Side-chain substitutions in a nanobody against a cadherin-like domain

A protein surface rich in threonine and aspartate poses an awkward chemical problem. Threonine offers only a small methyl group to bury, right beside a hydroxyl, and aspartate is costly to take out of water unless it finds a partner. The site studied here, on a cadherin-like domain-containing protein from Flavobacteriaceae, mixed such residues with a few hydrophobic ones across its strands and loops. The binder was a 121-residue nanobody, numbered sequentially along its chain. All structures and outcomes below were computed from predicted models of the interface, and none was measured.

Target sequence: MTVTPVTDDLEDLDENLTTSEDVTLTGDLFDNLTDADSSSHTLTGATVDANGDGTATVLPLGVATALTDAAGNPIGDITVNADGSFEFDPAPNYNGPVPTVGYDIVDNNDPTDVDSSMLDITVTPVTDDLEDFR

Starting nanobody: QVQLQESGGGLVQPGGSLRLSCAASGRTEGIFLMSWFRQAPGKEREFVATADWDGKITFYADSVQGRFTVSRDNAKNTVYLQMNSLKPEDTAVYYCAIRKPFSERGEYDYWGQGTQVTVSS

This is the structural model for those sequences.
Amino acid sequence: MTVTPVTDDLEDLDENLTTSEDVTLTGDLFDNLTDADSSSHTLTGATVDANGDGTATVLPLGVATALTDAAGNPIGDITVNADGSFEFDPAPNYNGPVPTVGYDIVDNNDPTDVDSSMLDITVTPVTDDLEDFR
Amino acid sequence: QVQLQESGGGLVQPGGSLRLSCAASGRTEGIFLMSWFRQAPGKEREFVATADWDGKITFYADSVQGRFTVSRDNAKNTVYLQMNSLKPEDTAVYYCAIRKPFSERGEYDYWGQGTQVTVSS
């Protein structure tokens, strides 16, 4: 039996991650790696359009980076780490899409086995009573 | 469009050291894995070392671990390979390569023309 890797990671919105207005989102970008990559991994680089100008630039790993739209309105702060963890803190009252984070992952046991993926986040408005949020 | 220019190769005796450089020009912003590969005559090209954009994350082939060090000088858009304790089996043409985000799995987008390293007694 041959196990065929599925490289359709987070970049295809299989986790089209969503958070509520004013709620920090955390996660692990390695959760949906293919089973063919049962080795450990390192996230080696990331990019994001941090200012809404249509150009993705380096996202420093391990550092909270402020994101804005083209008009300079705050979207939130994104932190992406080499261990695959990430955190997104929405700006106060922001809802809507977050700029796509592109990133590279390397297999620690085979450094030529490197692939790219995407993280897409949407911030939805929160109902005032929050009782449906369980 | 990225162009890569390797330099620093040469002839050295076993146990000696060399420092290779790979200068990148053109559109050099963004996240790039900058890697070194080598190819000896009659052999397949093989991985040597890699560094991420800021040089904090590095990987090495087992055959060079502990002897080679990859580093970067972002002010010069240059990656280096410090090769110590050189052995005859390190003789090869050394290539610099860059992977950009969103490349296909395992693919490197840009390659230099190579620099020859010869280790002989």

Each trial altered the baseline, meaning the best design up to that point, and was compared with it.

Trial 1 was Arg99Leu, in CDR3, and predicted affinity was much lower. The arginine had formed a salt bridge with target Asp104, donated a hydrogen bond to target Ser116 and lain against target Val114 and Asp115. The variant could not be placed reliably on the target. Leucine can supply neither charge nor a side-chain hydrogen bond, which probably explained the loss.

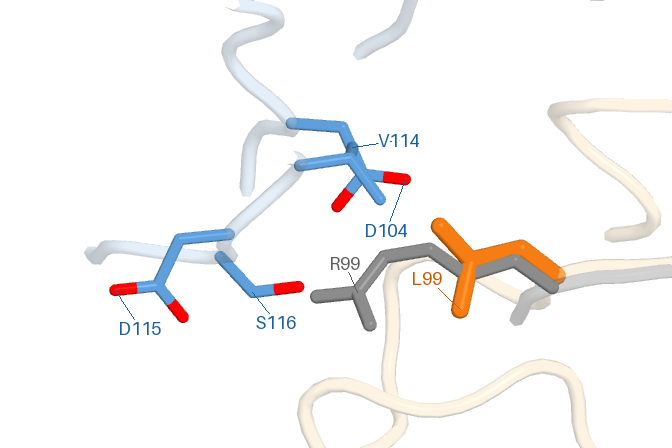
Arg99Leu is shown laid onto the earlier design's pose, with the old side chain in gray, the new one in orange and target Asp104, Val114, Asp115 and Ser116 in blue. In every panel, a dashed line is a polar contact in that particular model; the discussion ignores those that don't recur across predictions.

Trial 2, Leu33Ile in CDR1, was expected to hurt. Leucine had touched both Thr44 and Val114 on the target, whereas isoleucine kept only Thr44. The two are isomers, so moving the branch closer to the backbone seemed enough to put the valine out of reach.

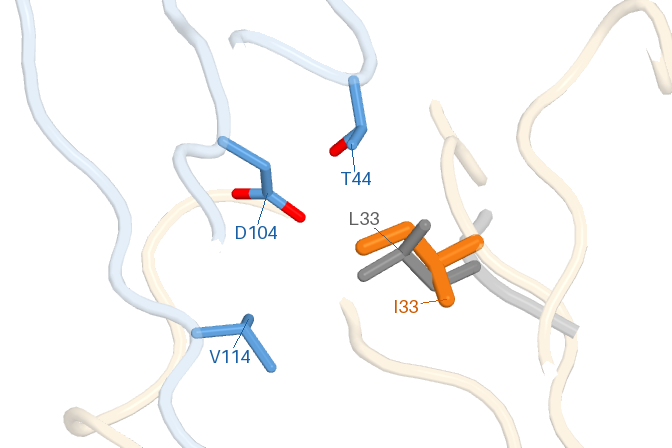
Leu33Ile is shown with target Thr44, Asp104 and Val114.

Trial 3 introduced Ile57Val in CDR2, and the predicted effect was negative. Both side chains rested against target Thr42, so no change of partner explained the result. Valine is one carbon smaller and may have covered the threonine less fully.

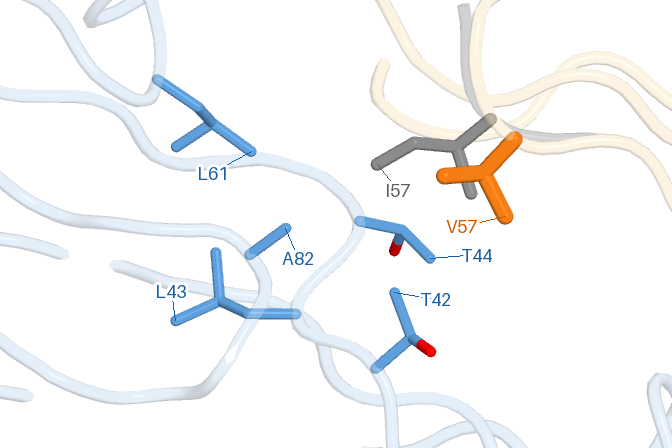
Ile57Val is shown with target Thr42, Leu43, Thr44, Leu61 and Ala82.

In trial 4, the CDR3 substitution Gly106Gln gave a large predicted loss. The glycine had shared a main-chain hydrogen bond with target Val114, and with glutamine no dependable binding geometry emerged. Such a bond needs the two backbones to approach closely. A side chain may have obstructed that approach or disfavored a loop shape that glycine adopts easily.

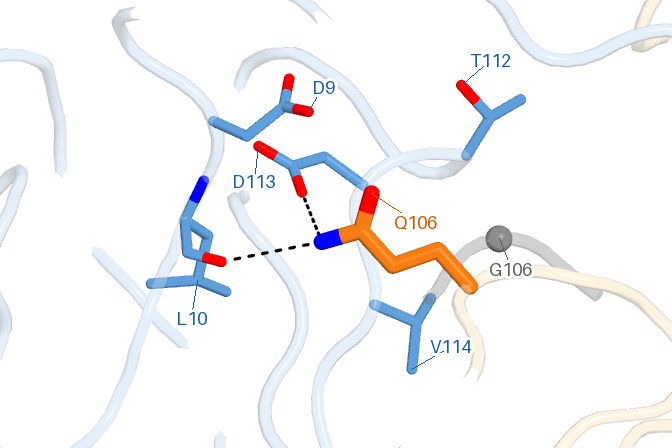
Gly106Gln is shown with target Asp9, Leu10, Thr112, Asp113 and Val114.

Trial 5 combined Phe102Pro + Glu104Tyr, both in CDR3, and was expected to reduce affinity. The phenylalanine had lain against target Gly102 and Met118 while its backbone hydrogen-bonded to target Ser116. Proline, which lacks both the aromatic ring and a backbone NH, held none of these. The glutamate had only grazed target Val114 and Asp115, and tyrosine found no lasting partner.

Elsewhere, binder Arg105 lost its salt bridge to target Asp113, although binder Trp53 reached target Pro60 and Leu61 and binder Arg99 added contact with target Asp104. Losing the phenylalanine was a plausible cause, but the two substitutions were not tested separately.

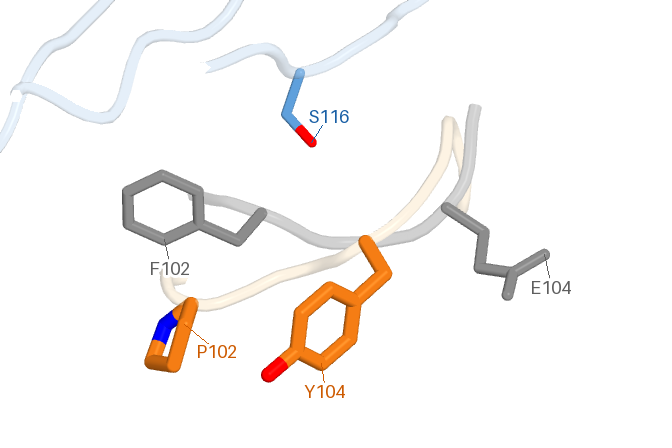
Phe102Pro + Glu104Tyr is shown near target Ser116, with the old binder laid onto the new pose.

Trial 6 paired Ile31Arg in CDR1 with Arg105Leu in CDR3, and predicted affinity fell sharply. The isoleucine had made no persistent contact, whereas the arginine at 105 had formed a salt bridge with target Asp113 and lain along target Asp115. The variant's placement was too uncertain for contacts to be read. Removing a positive charge from beside these aspartates could account for the loss, though the new arginine in CDR1 may also have contributed.

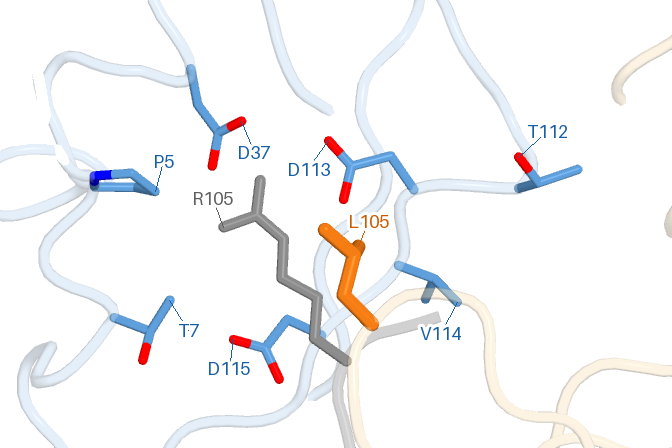
Arg105Leu is shown laid onto the earlier design's pose, near target residues including Thr112, Asp113, Val114 and Asp115.

For trial 7, Asp52Tyr in CDR2, the predicted effect was negative. Tyrosine touched target Thr44, as aspartate had, and picked up no further partner. The contacts did not explain the difference, although the ring may have been too bulky for the space.

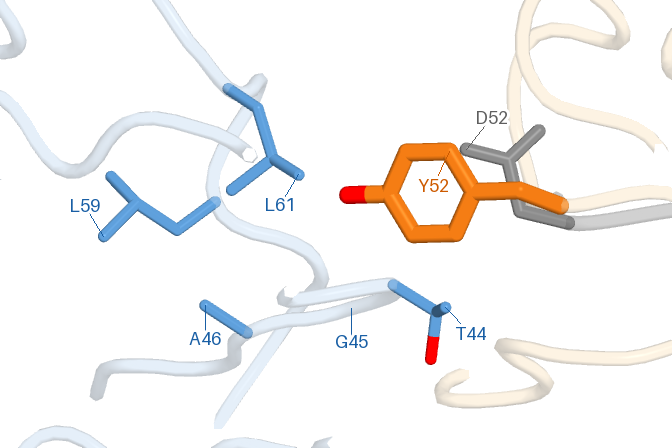
Asp52Tyr is shown with target Thr44, Gly45, Ala46, Leu59 and Leu61.

Trial 8 combined Phe32Leu in CDR1 with Trp53Tyr in CDR2 and was expected to enhance affinity. The phenylalanine had not engaged the target consistently, but leucine settled against target Gly45, Ala46, Thr47, Val58 and Asp104. Tyrosine kept the contact that tryptophan had made with target Val58. Binder Glu29 and Pro101 also reached target Thr55 and Gly102, respectively, while binder Leu33 lost target Val114.

A smaller, flexible aliphatic side chain may have fitted this strand of small residues better than a rigid ring, but neither substitution could be credited alone. Both entered the baseline.

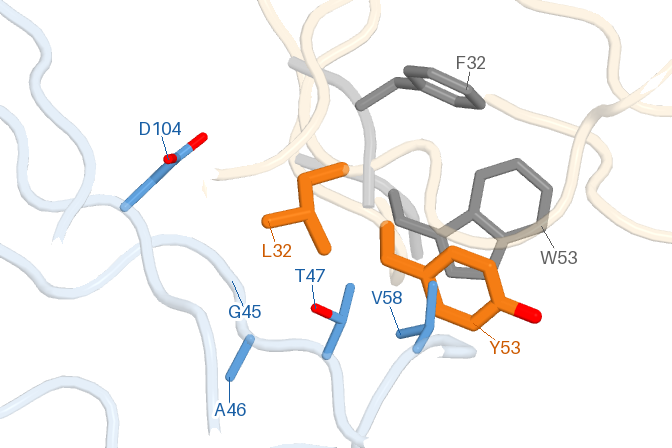
Phe32Leu + Trp53Tyr is shown with target Gly45, Ala46, Thr47, Val58 and Asp104.

Trial 9, Ile57Leu, gave a predicted loss. In this baseline the isoleucine touched target Thr42 and Thr44, and leucine touched the same pair. With size and partners unchanged, the difference presumably lay in how closely each shape fitted the threonines.

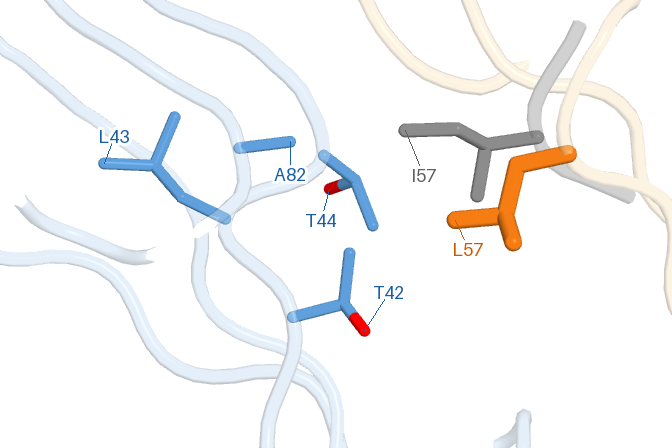
Ile57Leu is shown with target Thr42, Leu43, Thr44 and Ala82.

With Asp52Asn in trial 10, predicted affinity was higher. Aspartate had by then only brushed target Thr44, whereas asparagine sat against it and hydrogen-bonded to its backbone. Binder Leu33 regained target Val114, and binder Tyr53 added target Gly45 and Pro60. The recent contacts of binder Glu29 and Pro101 disappeared, as did that between binder Leu32 and target Val58.

Asparagine is about the size of aspartate, but its amide can donate a hydrogen bond and brings no negative charge to an acidic target. Since tyrosine had also removed the charge without benefit, compact size and the new bond probably mattered. Asn52 was carried forward.

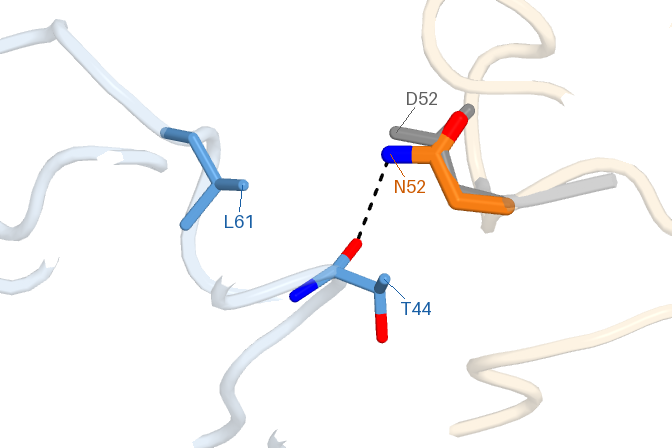
Asp52Asn is shown with target Thr44 and Leu61.

Trial 11, Lys100Ile in CDR3, left predicted affinity about the same. Lysine had no stable partner, and isoleucine only skimmed target Ser116, while binder Leu33 picked up target Thr44. The position appeared to contribute little to the interface, and the baseline kept its lysine.

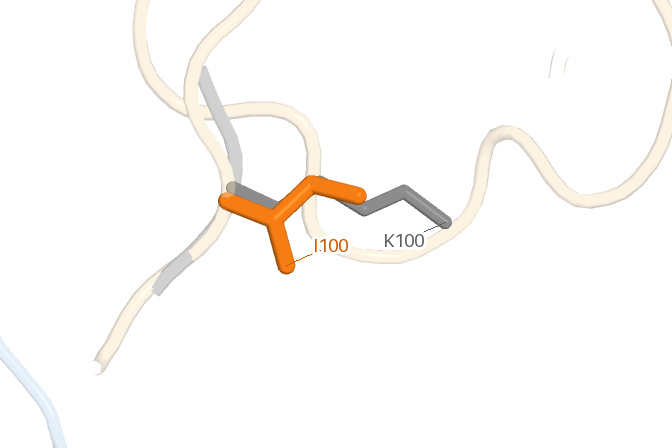
Lys100Ile is shown, with no target residue near enough to be drawn.

Trial 12 placed Gly30Leu in CDR1 and was expected to help. Glycine had made only glancing contact with target Thr47, Ala56 and Val58, whereas leucine lay against the target loop at Ala56, Thr57 and Val58. Binder Phe59 gained contact with target Thr42 and Thr44, and binder Leu32 gave up target Ala46 and Asp104. The added side chain probably buried nonpolar surface that glycine had left uncovered. Leu30 joined the baseline.

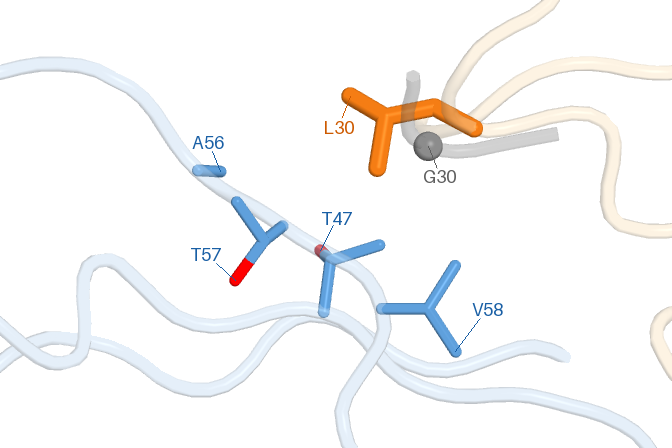
Gly30Leu is shown with target Thr47, Ala56, Thr57 and Val58.

Trial 13 joined Phe59Ile in CDR2 with Gly106Thr in CDR3, and predicted affinity was lower. The phenylalanine had spanned target Thr42, Thr44, Val106, Asn108 and Pro111, of which isoleucine retained only Val106 and Pro111. Threonine lost the glycine's main-chain bond to target Val114 and made only faint contact there and at target Thr112.

Binder Phe102 also lost its bond to target Ser116, and binder Arg105 came away from target Asp113 and Asp115, although binder Leu33 gained target Thr44. The loosening of CDR3 agreed with the earlier suggestion that a side chain fits poorly at 106, but the missing ring could have cost as much.

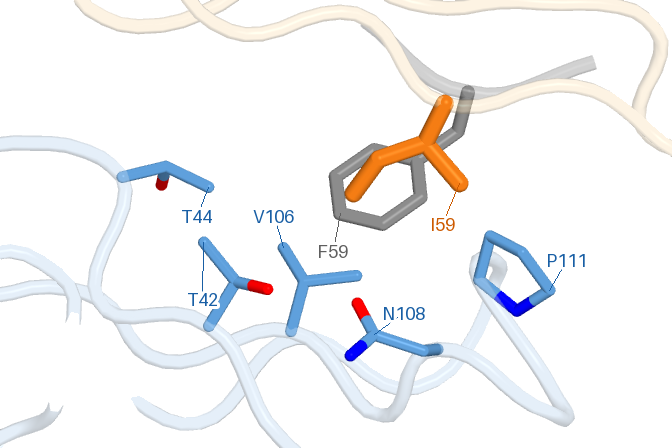
Phe59Ile is shown with target Thr42, Thr44, Val106, Asn108 and Pro111.

In trial 14, Ile57Thr was expected to hurt. Isoleucine's contacts with target Thr42 and Thr44 became marginal with the smaller, more polar threonine. Taken with valine and leucine, this suggested that the position depended on both the nonpolar bulk and the branching of isoleucine.

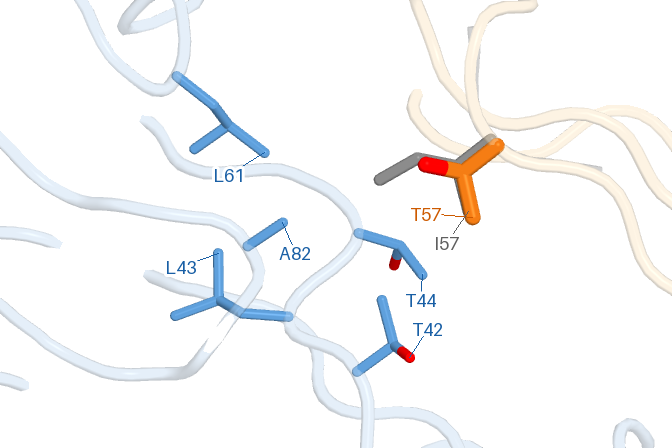
Ile57Thr is shown with target Thr42, Leu43, Thr44, Leu61 and Ala82.

Trial 15, Arg99Val + Ser103Ala in CDR3, gave a predicted loss. Valine kept none of the arginine's interactions with target Asp104, Val114 and Ser116, and alanine lost the serine's light touch on target Asp115 and Ser116. Binder Phe102 again lost its backbone bond, and binder Leu30 and Phe59 slipped from target Val58 and Thr42, respectively. New contacts from binder Leu32, Leu33 and Phe37 did not compensate. Given trial 1, removing the arginine was the likelier cause, although the alanine was never tested alone.

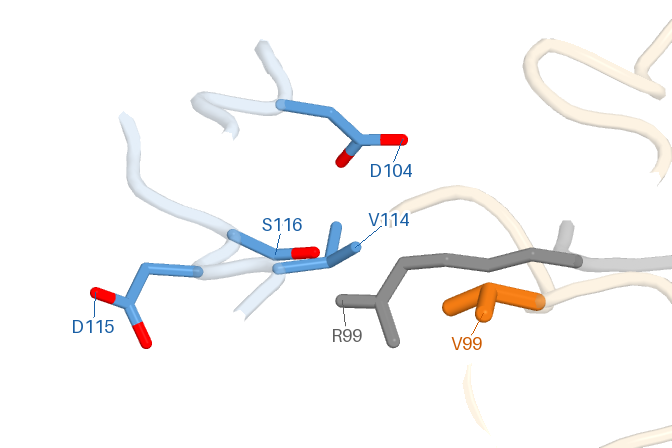
Arg99Val is shown with target Asp104, Val114, Asp115 and Ser116.

The best design overall was the one from trial 12, carrying Gly30Leu + Phe32Leu + Asp52Asn + Trp53Tyr. Its predicted affinity was much higher than that of the starting nanobody, and its interface was modelled with confidence. In that model, binder Tyr53 also hydrogen-bonded to the backbone of target Leu61, and binder Arg105 formed salt bridges with target Asp35 and Asp113.

Final sequence: QVQLQESGGGLVQPGGSLRLSCAASGRTELILLMSWFRQAPGKEREFVATANYDGKITFYADSVQGRFTVSRDNAKNTVYLQMNSLKPEDTAVYYCAIRKPFSERGEYDYWGQGTQVTVSS

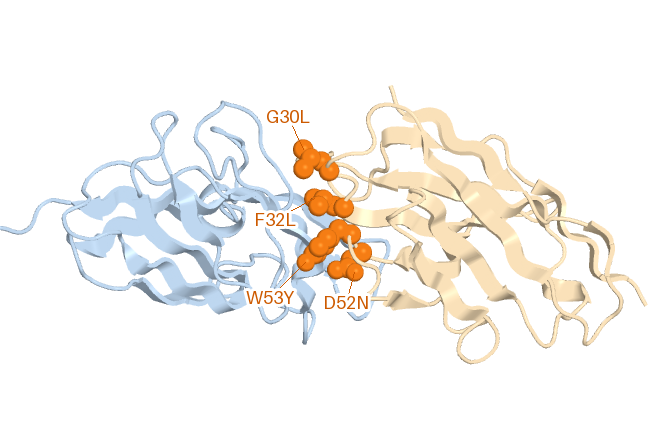
The whole final complex is shown with the target in pale blue, the binder in pale orange and the side chains that differ from the start as orange spheres.

Along the target's acidic strands, the predictions favored a CDR3 with arginine at 99 to meet target Asp104 and Ser116, and glycine at 106 to allow backbone pairing with target Val114. On evidence from paired substitutions only, they also favored binder Arg105 beside target Asp113 and binder Phe102 against target Gly102 and Met118.

Over the threonine-rich strand and neighboring loops, they favored closely fitted, uncharged binder side chains: leucines at 30 and 33, isoleucine at 57 and a compact amide at 52 to bond with the backbone of target Thr44. Binder Leu32 and Tyr53 were supported as a pair, and the broad ring of binder Phe59 appeared worth keeping. The predictions argued against replacing the CDR3 arginines with aliphatic residues, adding a side chain at 106, putting an acid or a large ring at 52, and treating similar hydrophobic residues as interchangeable at 33 or 57.